Biochemist: The residue that catches my eye on this target is an arginine on a helix, with acidic residues close by. The protein is excinuclease ABC subunit C from Sphingomonadales, a bacterial DNA repair protein, and the sequence may be just one domain of it.
Target: MRGGWTYIMTNKPRGVLYVGVTSSLHARVDQHRRGVGSDFCRQYNLRRLVLVERHDHITEAIAREKAIKAWKREWKIRLIEEANPEWRDLFDLTV
The binder is an antibody Fv, with a heavy chain (HC) and a light chain (LC).
Starting design: VH: EVQLQQSGAELVRPGALVKLSCKASGFSIFNHPMHWVKQRPEQGLEWIGWIKPVIGVTIYDPRFRGKASITADTSSNTAYLQLSSLTSEDAAVYYCATPIYPGERIFWYWGQGTTLTVSA VL: DIQMTQSPSSLFASLGGKVTITCKASQDISKYLAWFQHKPGKGPRLLIHYASELAPGIPSRFSGSGSGRDYSFSISNLEPEDIATYYCLQTRGPSTFGGGTKLEIK

A model of the two together, with the target as the first chain:
């Protein structure tokens, strides 16, 4: 049984936001941080992981990712700031 | 549907330790902060702390450090509040609560409360 | 930590009337403030989120406003079921409640 992760990358607090989904959170976020993940993350230098959600099934993670992508920017920021008010980089917690 | 089911009322002696539980259904506690709140009639609602298991963070109000310990067991989808060195000041109703964003609207779900009585 | 000063601590009002409750934060909380209704024997009920946004299912006679450190909450057209204690809760930092406001209706 494989779970999935819905996550948000940014360059700075209240900066450019990238919503992603993956079956392998640490590896995929590491790719983004090294500039070899998505073109969007590379273009905007999105290296900070600021929100993570784990789902028991990858299909649930995909559905959540699609939903959050459609939200207004201010709602994505509220989700982040209520869970991670200091916009801490969560990458070191993924190991 | 989202539900928070708390453990039953407790009657304990001063100096003892108690562990209260809050079982979630309809969502995973791994992804959401689980808050604990103390309610006494004369003091209103007091926030104790929260836990967010996905990032391994637990935060307490300073008034409850050394008194309260919040933990979670994601396999049973249950959060716990442990209170130590009980005194009459700890007698209260204790609530668990969680904010959830299933869409663009927020919901706050609350457990039914657990009454803790501390007898002499 | 962020302290919330809620005023008044109690109110008496008439059916059909209007009341206003305030919360002042010790520092800017950027509208991360919720209002809850609490009745004996029940869990709190969310009324207002993000200072001014009605929670699902809450009638429009409830309203909230404010920014920075200063926030207000009002109930118009008071009904008997509005007898309760009302609390603000800030969620900008480690959460804190205001002291509560007991509402009585004559």
């Amino acid at each position: 049984m494989r779970g999935g992760w819905t996550y948000i990358m940014t360059n700075k607090p209240r900066g450019v936001l990238y919503v992603g989904v993956t079956s392998s959170l640490h590896a995929r976020v590491d790719q983004h941080r090294r500039g070899v993940g998505s073109d969007f993350c590379r273009q905007y230098n999105l290296r900070r992981l600021v929100l993570v959600e784990r789902h028991d099934h990858i299909t649930e993670a995909i559905a959540r990712e699609k939903a959050i992508k459609a939200w207004k920017r201010e709602w994505k920021i509220r989700l982040i700031e209520e869970a991670n008010p200091e916009w801490r980089d969560l990458f070191d917690l993924t190991v | 549907e989202v539900q928070l089911q708390q453990s039953g009322a407790e009657l304990v002696r001063p100096g003892a330790l108690v562990k209260l539980s809050c079982k979630a259904s309809g969502f995973s506690i791994f992804n959401h902060p689980m808050h604990w709140v103390k309610q006494r009639p004369e003091q209103g609602l007091e926030w104790i702390g929260w836990i967010k298991p996905v990032i391994g963070v637990t935060i307490y109000d300073p008034r409850f450090r050394g008194k309260a310990s919040i933990t979670a067991d994601t396999s049973s989808n249950t959060a716990y509040l442990q209170l130590s060195s009980l005194t009459s000041e700890d007698a209260a109703v204790y609530y668990c609560a969680t904010p959830i964003y299933p869409g663009e609207r927020i919901f706050w779900y609350w457990g039914q409360g657990t009454t803790l009585t501390v007898s002499a | 930590d962020i302290q919330m000063t809620q005023s008044p601590s109690s109110l008496f009002a008439s059916l059909g009337g209007k009341v206003t409750i305030t919360c002042k934060a010790s520092q800017d909380i950027s509208k991360y403030l919720a209002w809850f209704q609490h009745k004996p024997g029940k869990g709190p009920r969310l009324l207002i989120h993000y200072a001014s946004e009605l929670a699902p299912g809450i009638p429009s006679r409830f309203s909230g406003s404010g920014s920075g450190r200063d926030y207000s909450f009002s109930i118009s057209n008071l009904e008997p079921e509005d007898i309760a204690t009302y609390y603000c809760l800030q969620t900008r930092g480690p959460s804190t409640f205001g002291g509560g406001t007991k509402l009585e209706i004559k």
What holds that arginine?

Structural biologist: It is R78 of the target, counting sequentially along each chain, as we do for the antibody too. LC Y32 and LC Y50 pack against it, and LC E53 forms a salt bridge with it. Nearby, LC R92 pairs with the target's E81. The heavy chain covers the neighboring helix surface and a strand running through E53 and R54. Keep in mind that every structure here, and every verdict of better, worse or unchanged, is a computer's estimate and not a measurement. Whether any of these designs really binds is unknown.

Biochemist: The first round is HC Y101→F, in CDR-H3. The tyrosine packs on the target's L79 and E82, hydrogen-bonds to E82, and makes a backbone hydrogen bond to R64. Is this variant worth synthesizing if my goal is tighter binding?

Structural biologist: No, it is predicted to bind far worse, so the starting design remains the baseline. The model gives no reliable pose, so the new contacts are unknown. Phenylalanine keeps the ring but lacks the hydroxyl, so losing the side chain's hydrogen bond to E82 may contribute.

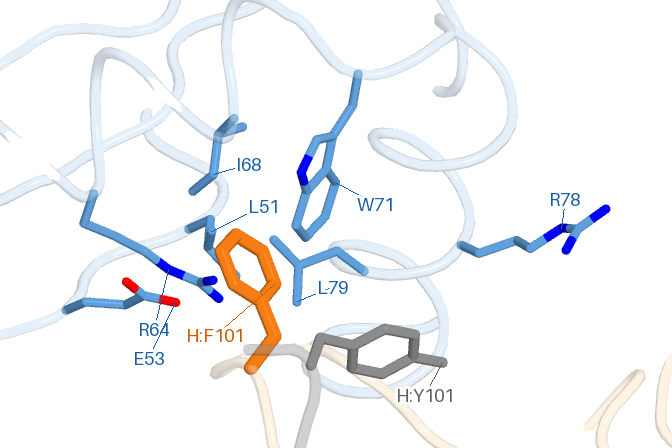
HC Y101→F laid onto the earlier design's pose, with the old side chain in gray, the new one in orange, and target residues including R64, R78 and L79 in blue. Throughout, dashed lines are the polar contacts of just the one model drawn; the text counts only contacts that most of the models share.

Biochemist: Now LC Y32→I, in CDR-L1. The tyrosine packs on the target's R78, E81 and E82 and hydrogen-bonds to E81. Does the replacement strengthen the binding of the binder to the target?

Structural biologist: No, binding is expected to get much weaker, and the baseline stands. Its contacts can't be read with confidence. Isoleucine is greasy and has neither ring nor hydroxyl, which probably suits this charged patch poorly.

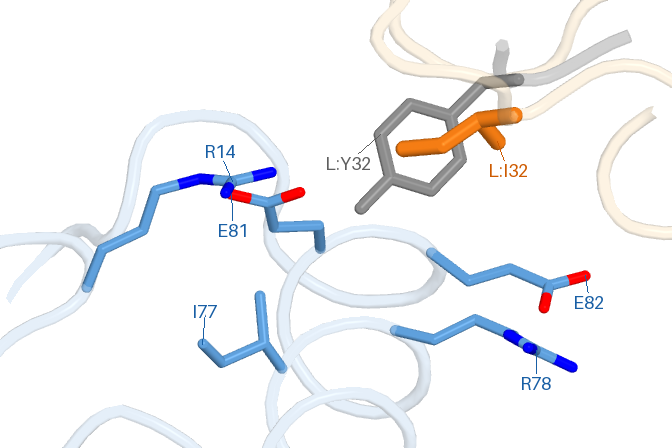
Close-up of LC Y32→I with the target's R78, E81 and E82.

Biochemist: Same position, LC Y32→S, which gives up the same packing but keeps a hydroxyl. True or false: it would cost the binder some of its binding to the target?

Structural biologist: True, a loss is predicted, plain but not as heavy as with isoleucine. The baseline is unchanged. The variant's interface isn't modelled reliably. Serine is probably too small to replace the ring's packing, hydroxyl or not.

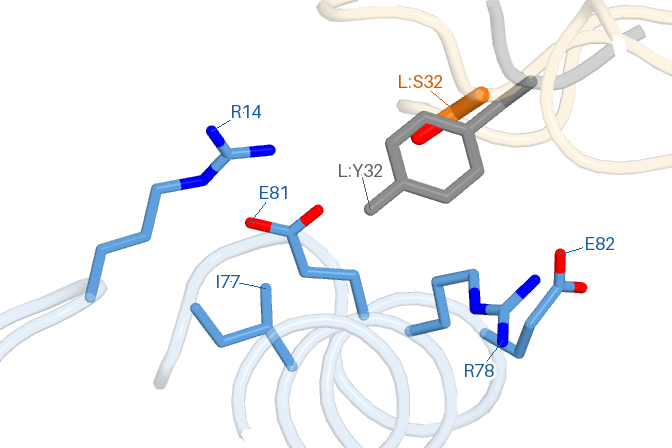
Close-up of LC Y32→S with the target's R78, E81 and E82.

Biochemist: The next round pairs LC Y32→N with HC E104→D. We know the tyrosine's contacts; HC E104, in CDR-H3, packs on the target's W71 and W75. Tell me whether the pair leaves the binder binding the target better or worse than the baseline.

Structural biologist: Much worse, by prediction, so neither change is kept. No trustworthy pose shows what the new residues touch. Asparagine is polar but has no aromatic ring, which may hurt beside R78. How much the shorter acid adds can't be separated here.

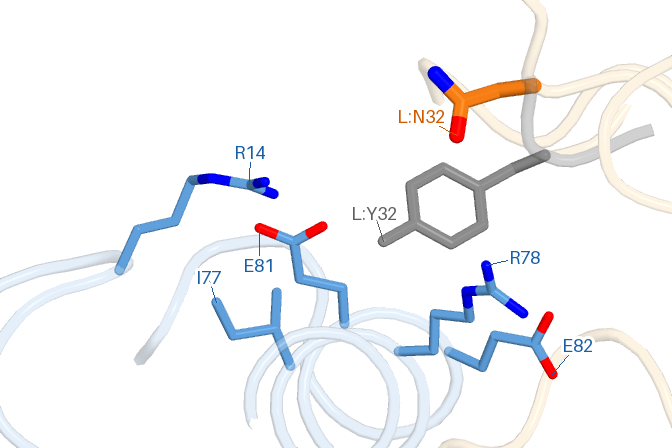
LC Y32→N laid onto the earlier design's pose, with the target's R78, E81 and E82.

Biochemist: HC E104→D returns, this time with HC I55→L in CDR-H2. The isoleucine packs on the target's L90 and L93, the glutamate on W71 and W75. Comment on whether the pair favours or disfavours binding to the target.

Structural biologist: It is predicted to disfavour binding strongly, and the baseline holds. Again the new contacts are unresolved. Aspartate keeps the charge but is shorter, so it may reach the tryptophans less well. Leucine is about as greasy as isoleucine but shaped differently, and the round can't say which replacement does the harm.

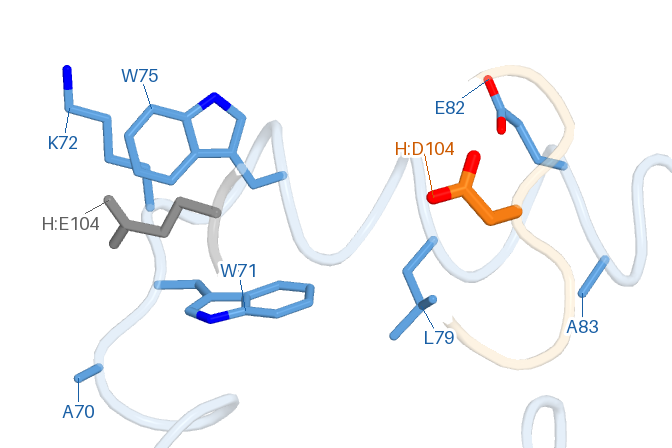
HC E104→D laid onto the earlier design's pose, with the target's W71, W75 and L79.

Biochemist: On to HC F30→Y in CDR-H1, together with LC E53→Y in CDR-L2. The phenylalanine packs on the target's W5 and R54, and the glutamate holds the salt bridge with R78. How's binding affected by the two?

Structural biologist: Very negatively, according to the model, so the baseline stays put. The pose is too uncertain to list new contacts. Tyrosine at LC 53 has no negative charge to pair with R78, a plausible cost, though HC F30→Y could equally be to blame.

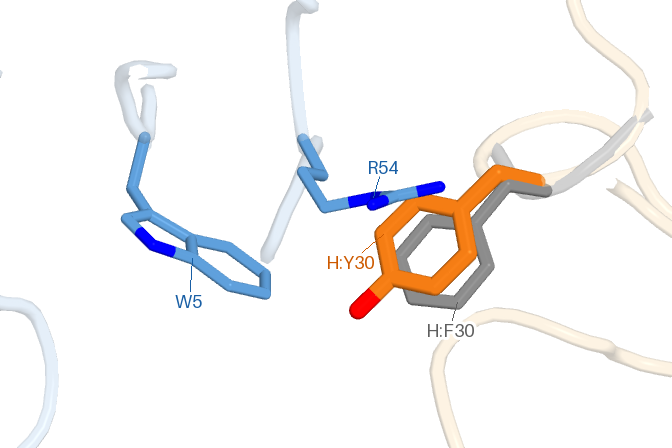
HC F30→Y laid onto the earlier design's pose, with the target's W5 and R54.

Biochemist: HC F30→S, then, on its own. It removes the ring that rests on W5 and R54. Is that variant worth synthesizing for tighter binding?

Structural biologist: No, it is computed to bind far worse than the baseline, which carries on unchanged. There is no dependable view of the serine's surroundings. A small polar side chain can't offer the packing surface of a phenyl ring, which is the likely problem.

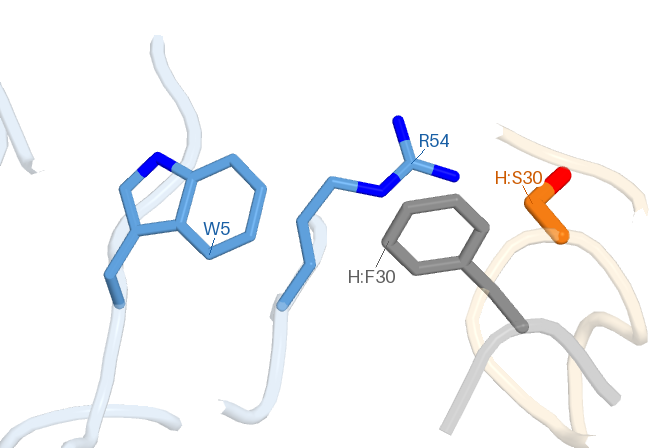
HC F30→S laid onto the earlier design's pose, with the target's W5 and R54.

Biochemist: HC F30→Y again, now with LC R92→M in CDR-L3. Besides the phenylalanine's packing, this touches the salt bridge between LC R92 and the target's E81. Does the pair strengthen binding?

Structural biologist: No, binding is predicted to weaken greatly, and the baseline is kept. The new contacts remain unclear. Methionine is uncharged and so can't form a salt bridge with E81, which may matter, but the round doesn't separate it from the tyrosine.

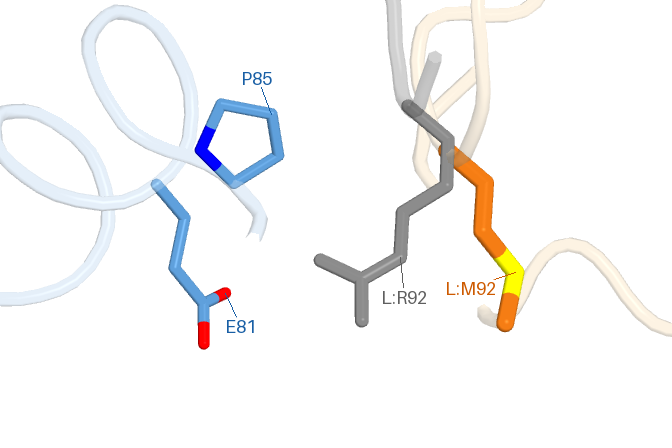
LC R92→M laid onto the earlier design's pose, with the target's E81 and P85.

Biochemist: Back to LC Y32, now →A, alongside LC H49→N. The histidine is a framework residue that only grazes the target's E82; the tyrosine has its packing and its hydrogen bond to E81. True or false: the pair would cost the binder some of its binding?

Structural biologist: True, a plain loss is expected, and the baseline doesn't move. The modelled pose is not reliable enough to describe. Alanine gives up both ring and hydroxyl, so it is the likelier culprit, but LC H49→N can't be cleared.

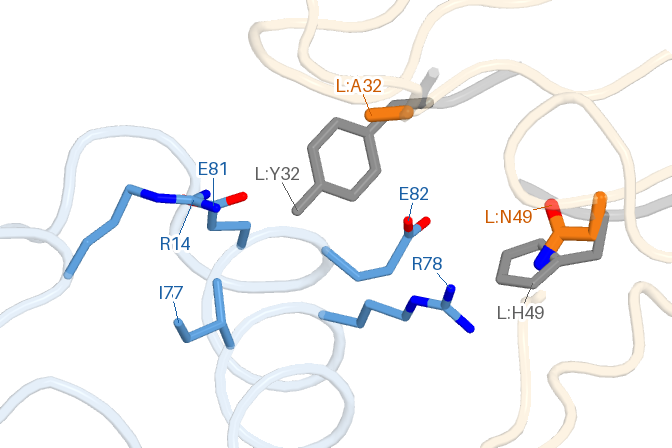
Close-up of LC Y32→A and LC H49→N with the target's R78, E81 and E82.

Biochemist: HC F30→Q is next, again where the phenylalanine packs on W5 and R54. Tell me whether it leaves the binder better or worse than the baseline.

Structural biologist: Worse, and by a large predicted margin, so phenylalanine stays. Glutamine's own contacts can't be assigned. It has some length but is polar and has no ring, probably a poor match for W5.

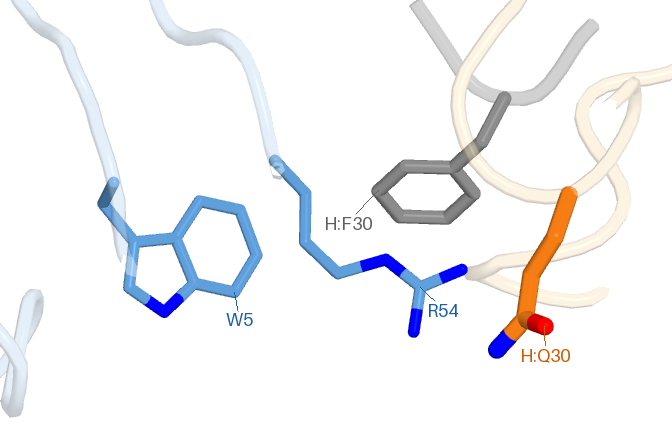
HC F30→Q laid onto the earlier design's pose, with the target's W5 and R54.

Biochemist: This round joins LC Y32→F to LC T91→I in CDR-L3. The tyrosine's ring is preserved but not its hydroxyl, and the threonine merely brushes the target's E82. Comment on whether the pair favours or disfavours binding.

Structural biologist: It strongly disfavours binding in the prediction, leaving the baseline as it was. No confident contacts replace the old ones. Phenylalanine can't keep the side chain's hydrogen bond to E81, which may be part of the cost; the isoleucine's share is unknown.

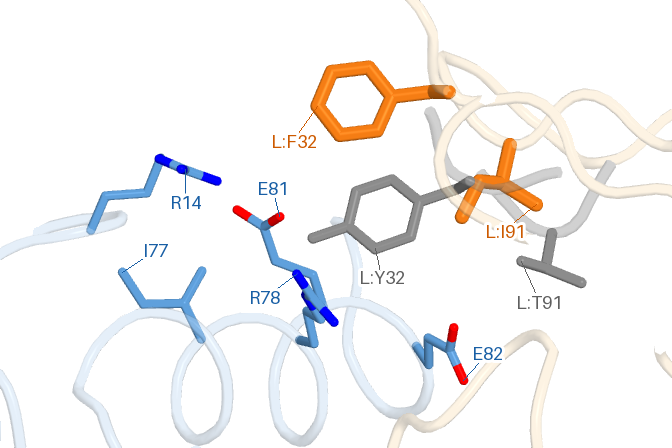
LC Y32→F and LC T91→I laid onto the earlier design's pose, with the target's R78, E81 and E82.

Biochemist: HC F30→Y has only appeared with partners. Alone, it adds a hydroxyl to the ring packed on W5 and R54. How's binding affected?

Structural biologist: Negatively, and by a lot, the model says. The baseline remains the starting design. So this replacement is enough for a large predicted loss by itself, and the earlier pairs say little about LC E53 or LC R92. The pose is unreliable, but the added polar group may not fit well against W5.

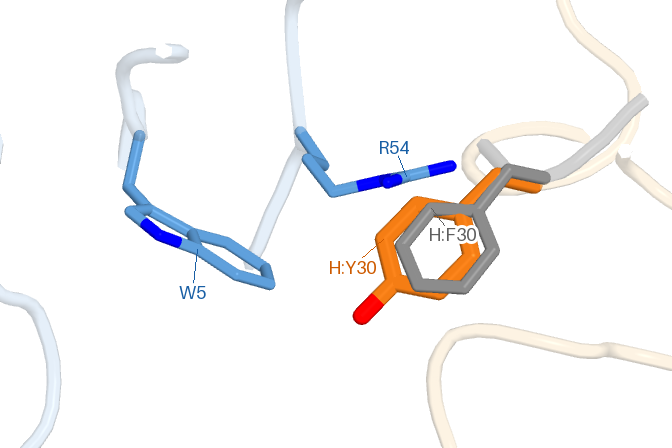
HC F30→Y laid onto the earlier design's pose, with the target's W5 and R54.

Biochemist: HC P102→E, in CDR-H3. The proline has only a marginal contact with the target's R64. Is this variant worth synthesizing for tighter binding?

Structural biologist: Yes, likely worth it: it is predicted to bind better, a plain gain, and becomes the new baseline. Yet the contacts don't explain why. The glutamate just skims W71, the neighboring HC Y101 loses its backbone hydrogen bond to R64, and LC E53 now sits near the target's E74, a like charge.

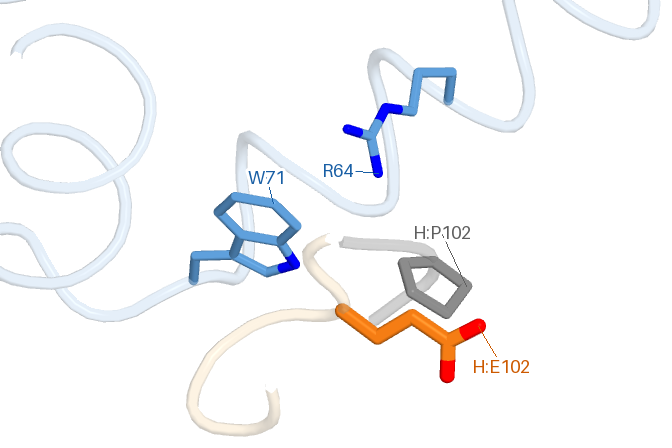
Close-up of HC P102→E with the target's R64 and W71.

Biochemist: With HC E102 in place, the next round combines HC P33→L in CDR-H1 with HC Y101→F. The proline has no steady contact with the target; the tyrosine still packs on L79 and E82 and hydrogen-bonds to E82. Does the pair strengthen binding?

Structural biologist: Yes, it is predicted to strengthen binding by a large margin, and both join HC E102 in the baseline. HC L33 now packs on E82, HC F101 on R78, L79 and E82, and HC W50 on A83. There are costs: HC F30 leaves W5, LC Y32 leaves E82, LC T91 loses a hydrogen bond to E82, and LC R92 comes near the like-charged R14. Added nonpolar packing may outweigh the lost polar contacts. HC Y101→F did badly alone in the starting design, so its effect seems to depend on context, but whether HC L33, HC E102 or both make the difference is untested.

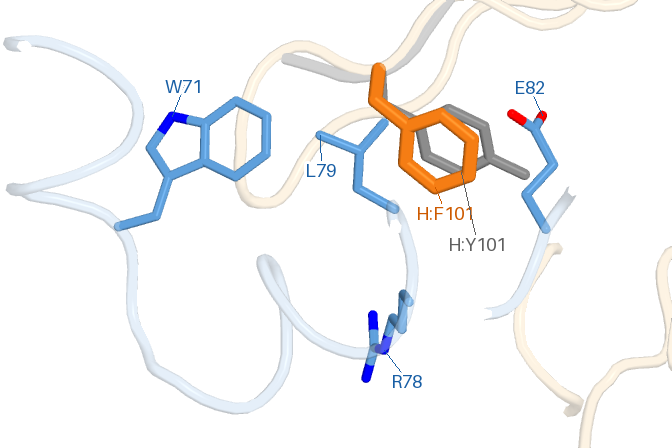
Close-up of HC Y101→F with the target's W71, R78, L79 and E82.

Biochemist: Against that baseline, HC N31→Q in CDR-H1. The asparagine packs on the target's E53, and its side chain hydrogen-bonds to the backbone of R54. True or false: it would cost the binder some of its binding?

Structural biologist: True, a large loss is predicted, and asparagine is retained. Glutamine still packs on E53 but the hydrogen bond to R54's backbone is gone. HC F30 regains W5, evidently without making up for it. The same amide on a longer side chain is probably misplaced.

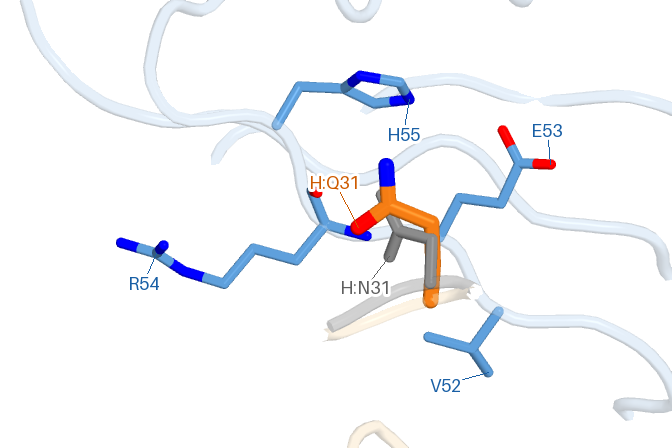
Close-up of HC N31→Q with the target's E53 and R54.

Biochemist: HC N31→K with HC F101→W, then. That alters the asparagine's contacts with E53 and R54, and the phenylalanine's packing on R78, L79 and E82. Better or worse than the baseline?

Structural biologist: Much worse, by prediction, so neither is adopted. The new contacts can't be trusted. Lysine brings a positive charge close to R54, and tryptophan is bulkier than phenylalanine; either could hurt, and the round can't tell them apart.

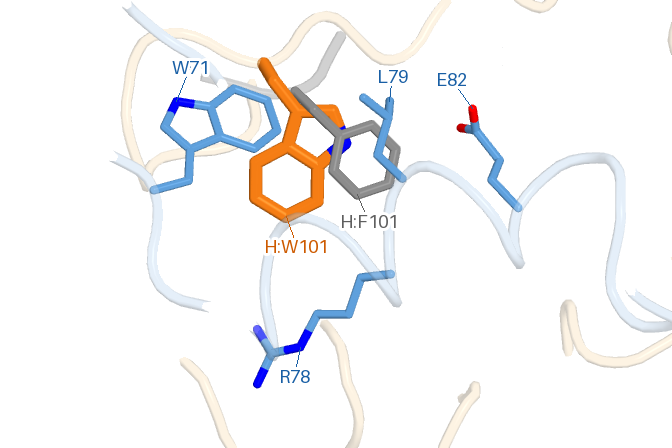
HC F101→W laid onto the earlier design's pose, with the target's R78, L79 and E82.

Biochemist: So which design comes out on top?

Structural biologist: The one carrying HC P33→L, HC Y101→F and HC P102→E, predicted to bind far better than the start.
Final design: VH: EVQLQQSGAELVRPGALVKLSCKASGFSIFNHLMHWVKQRPEQGLEWIGWIKPVIGVTIYDPRFRGKASITADTSSNTAYLQLSSLTSEDAAVYYCATPIFEGERIFWYWGQGTTLTVSA VL: DIQMTQSPSSLFASLGGKVTITCKASQDISKYLAWFQHKPGKGPRLLIHYASELAPGIPSRFSGSGSGRDYSFSISNLEPEDIATYYCLQTRGPSTFGGGTKLEIK

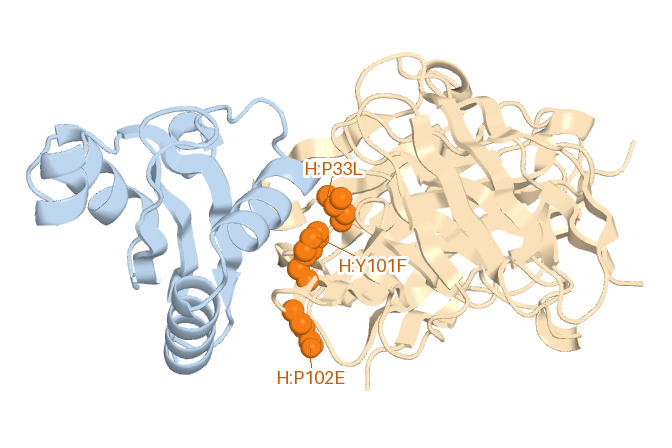
The whole final complex, target in pale blue and binder in pale orange, with the side chains that differ from the start as orange spheres.

Biochemist: What does this target want from a binder?

Structural biologist: The predictions favor an aromatic, nonpolar side chain at HC 30, beside R54: tyrosine, serine and glutamine each fare far worse there alone. At HC 31 they favor asparagine, short enough to hydrogen-bond to R54's backbone. LC 32 wants tyrosine, with both its ring against R78 and its hydroxyl near E81; no substitute holds up, though some were tried only in pairs.

Around L79 and E82, nonpolar packing from HC L33 and HC F101 looks favorable together, in the presence of HC E102. I wouldn't carry HC F101 into another context without checking. HC E102 helps on its own, for reasons the contacts don't show.

Keeping HC E104 against W75 and HC I55 is the cautious choice, since their replacements were tested only in combination. The same goes for the opposite charges that LC E53 and LC R92 present to R78 and E81. What to avoid is polar or shrunken side chains at HC 30, loss of the ring at LC 32, and extra length at HC 31.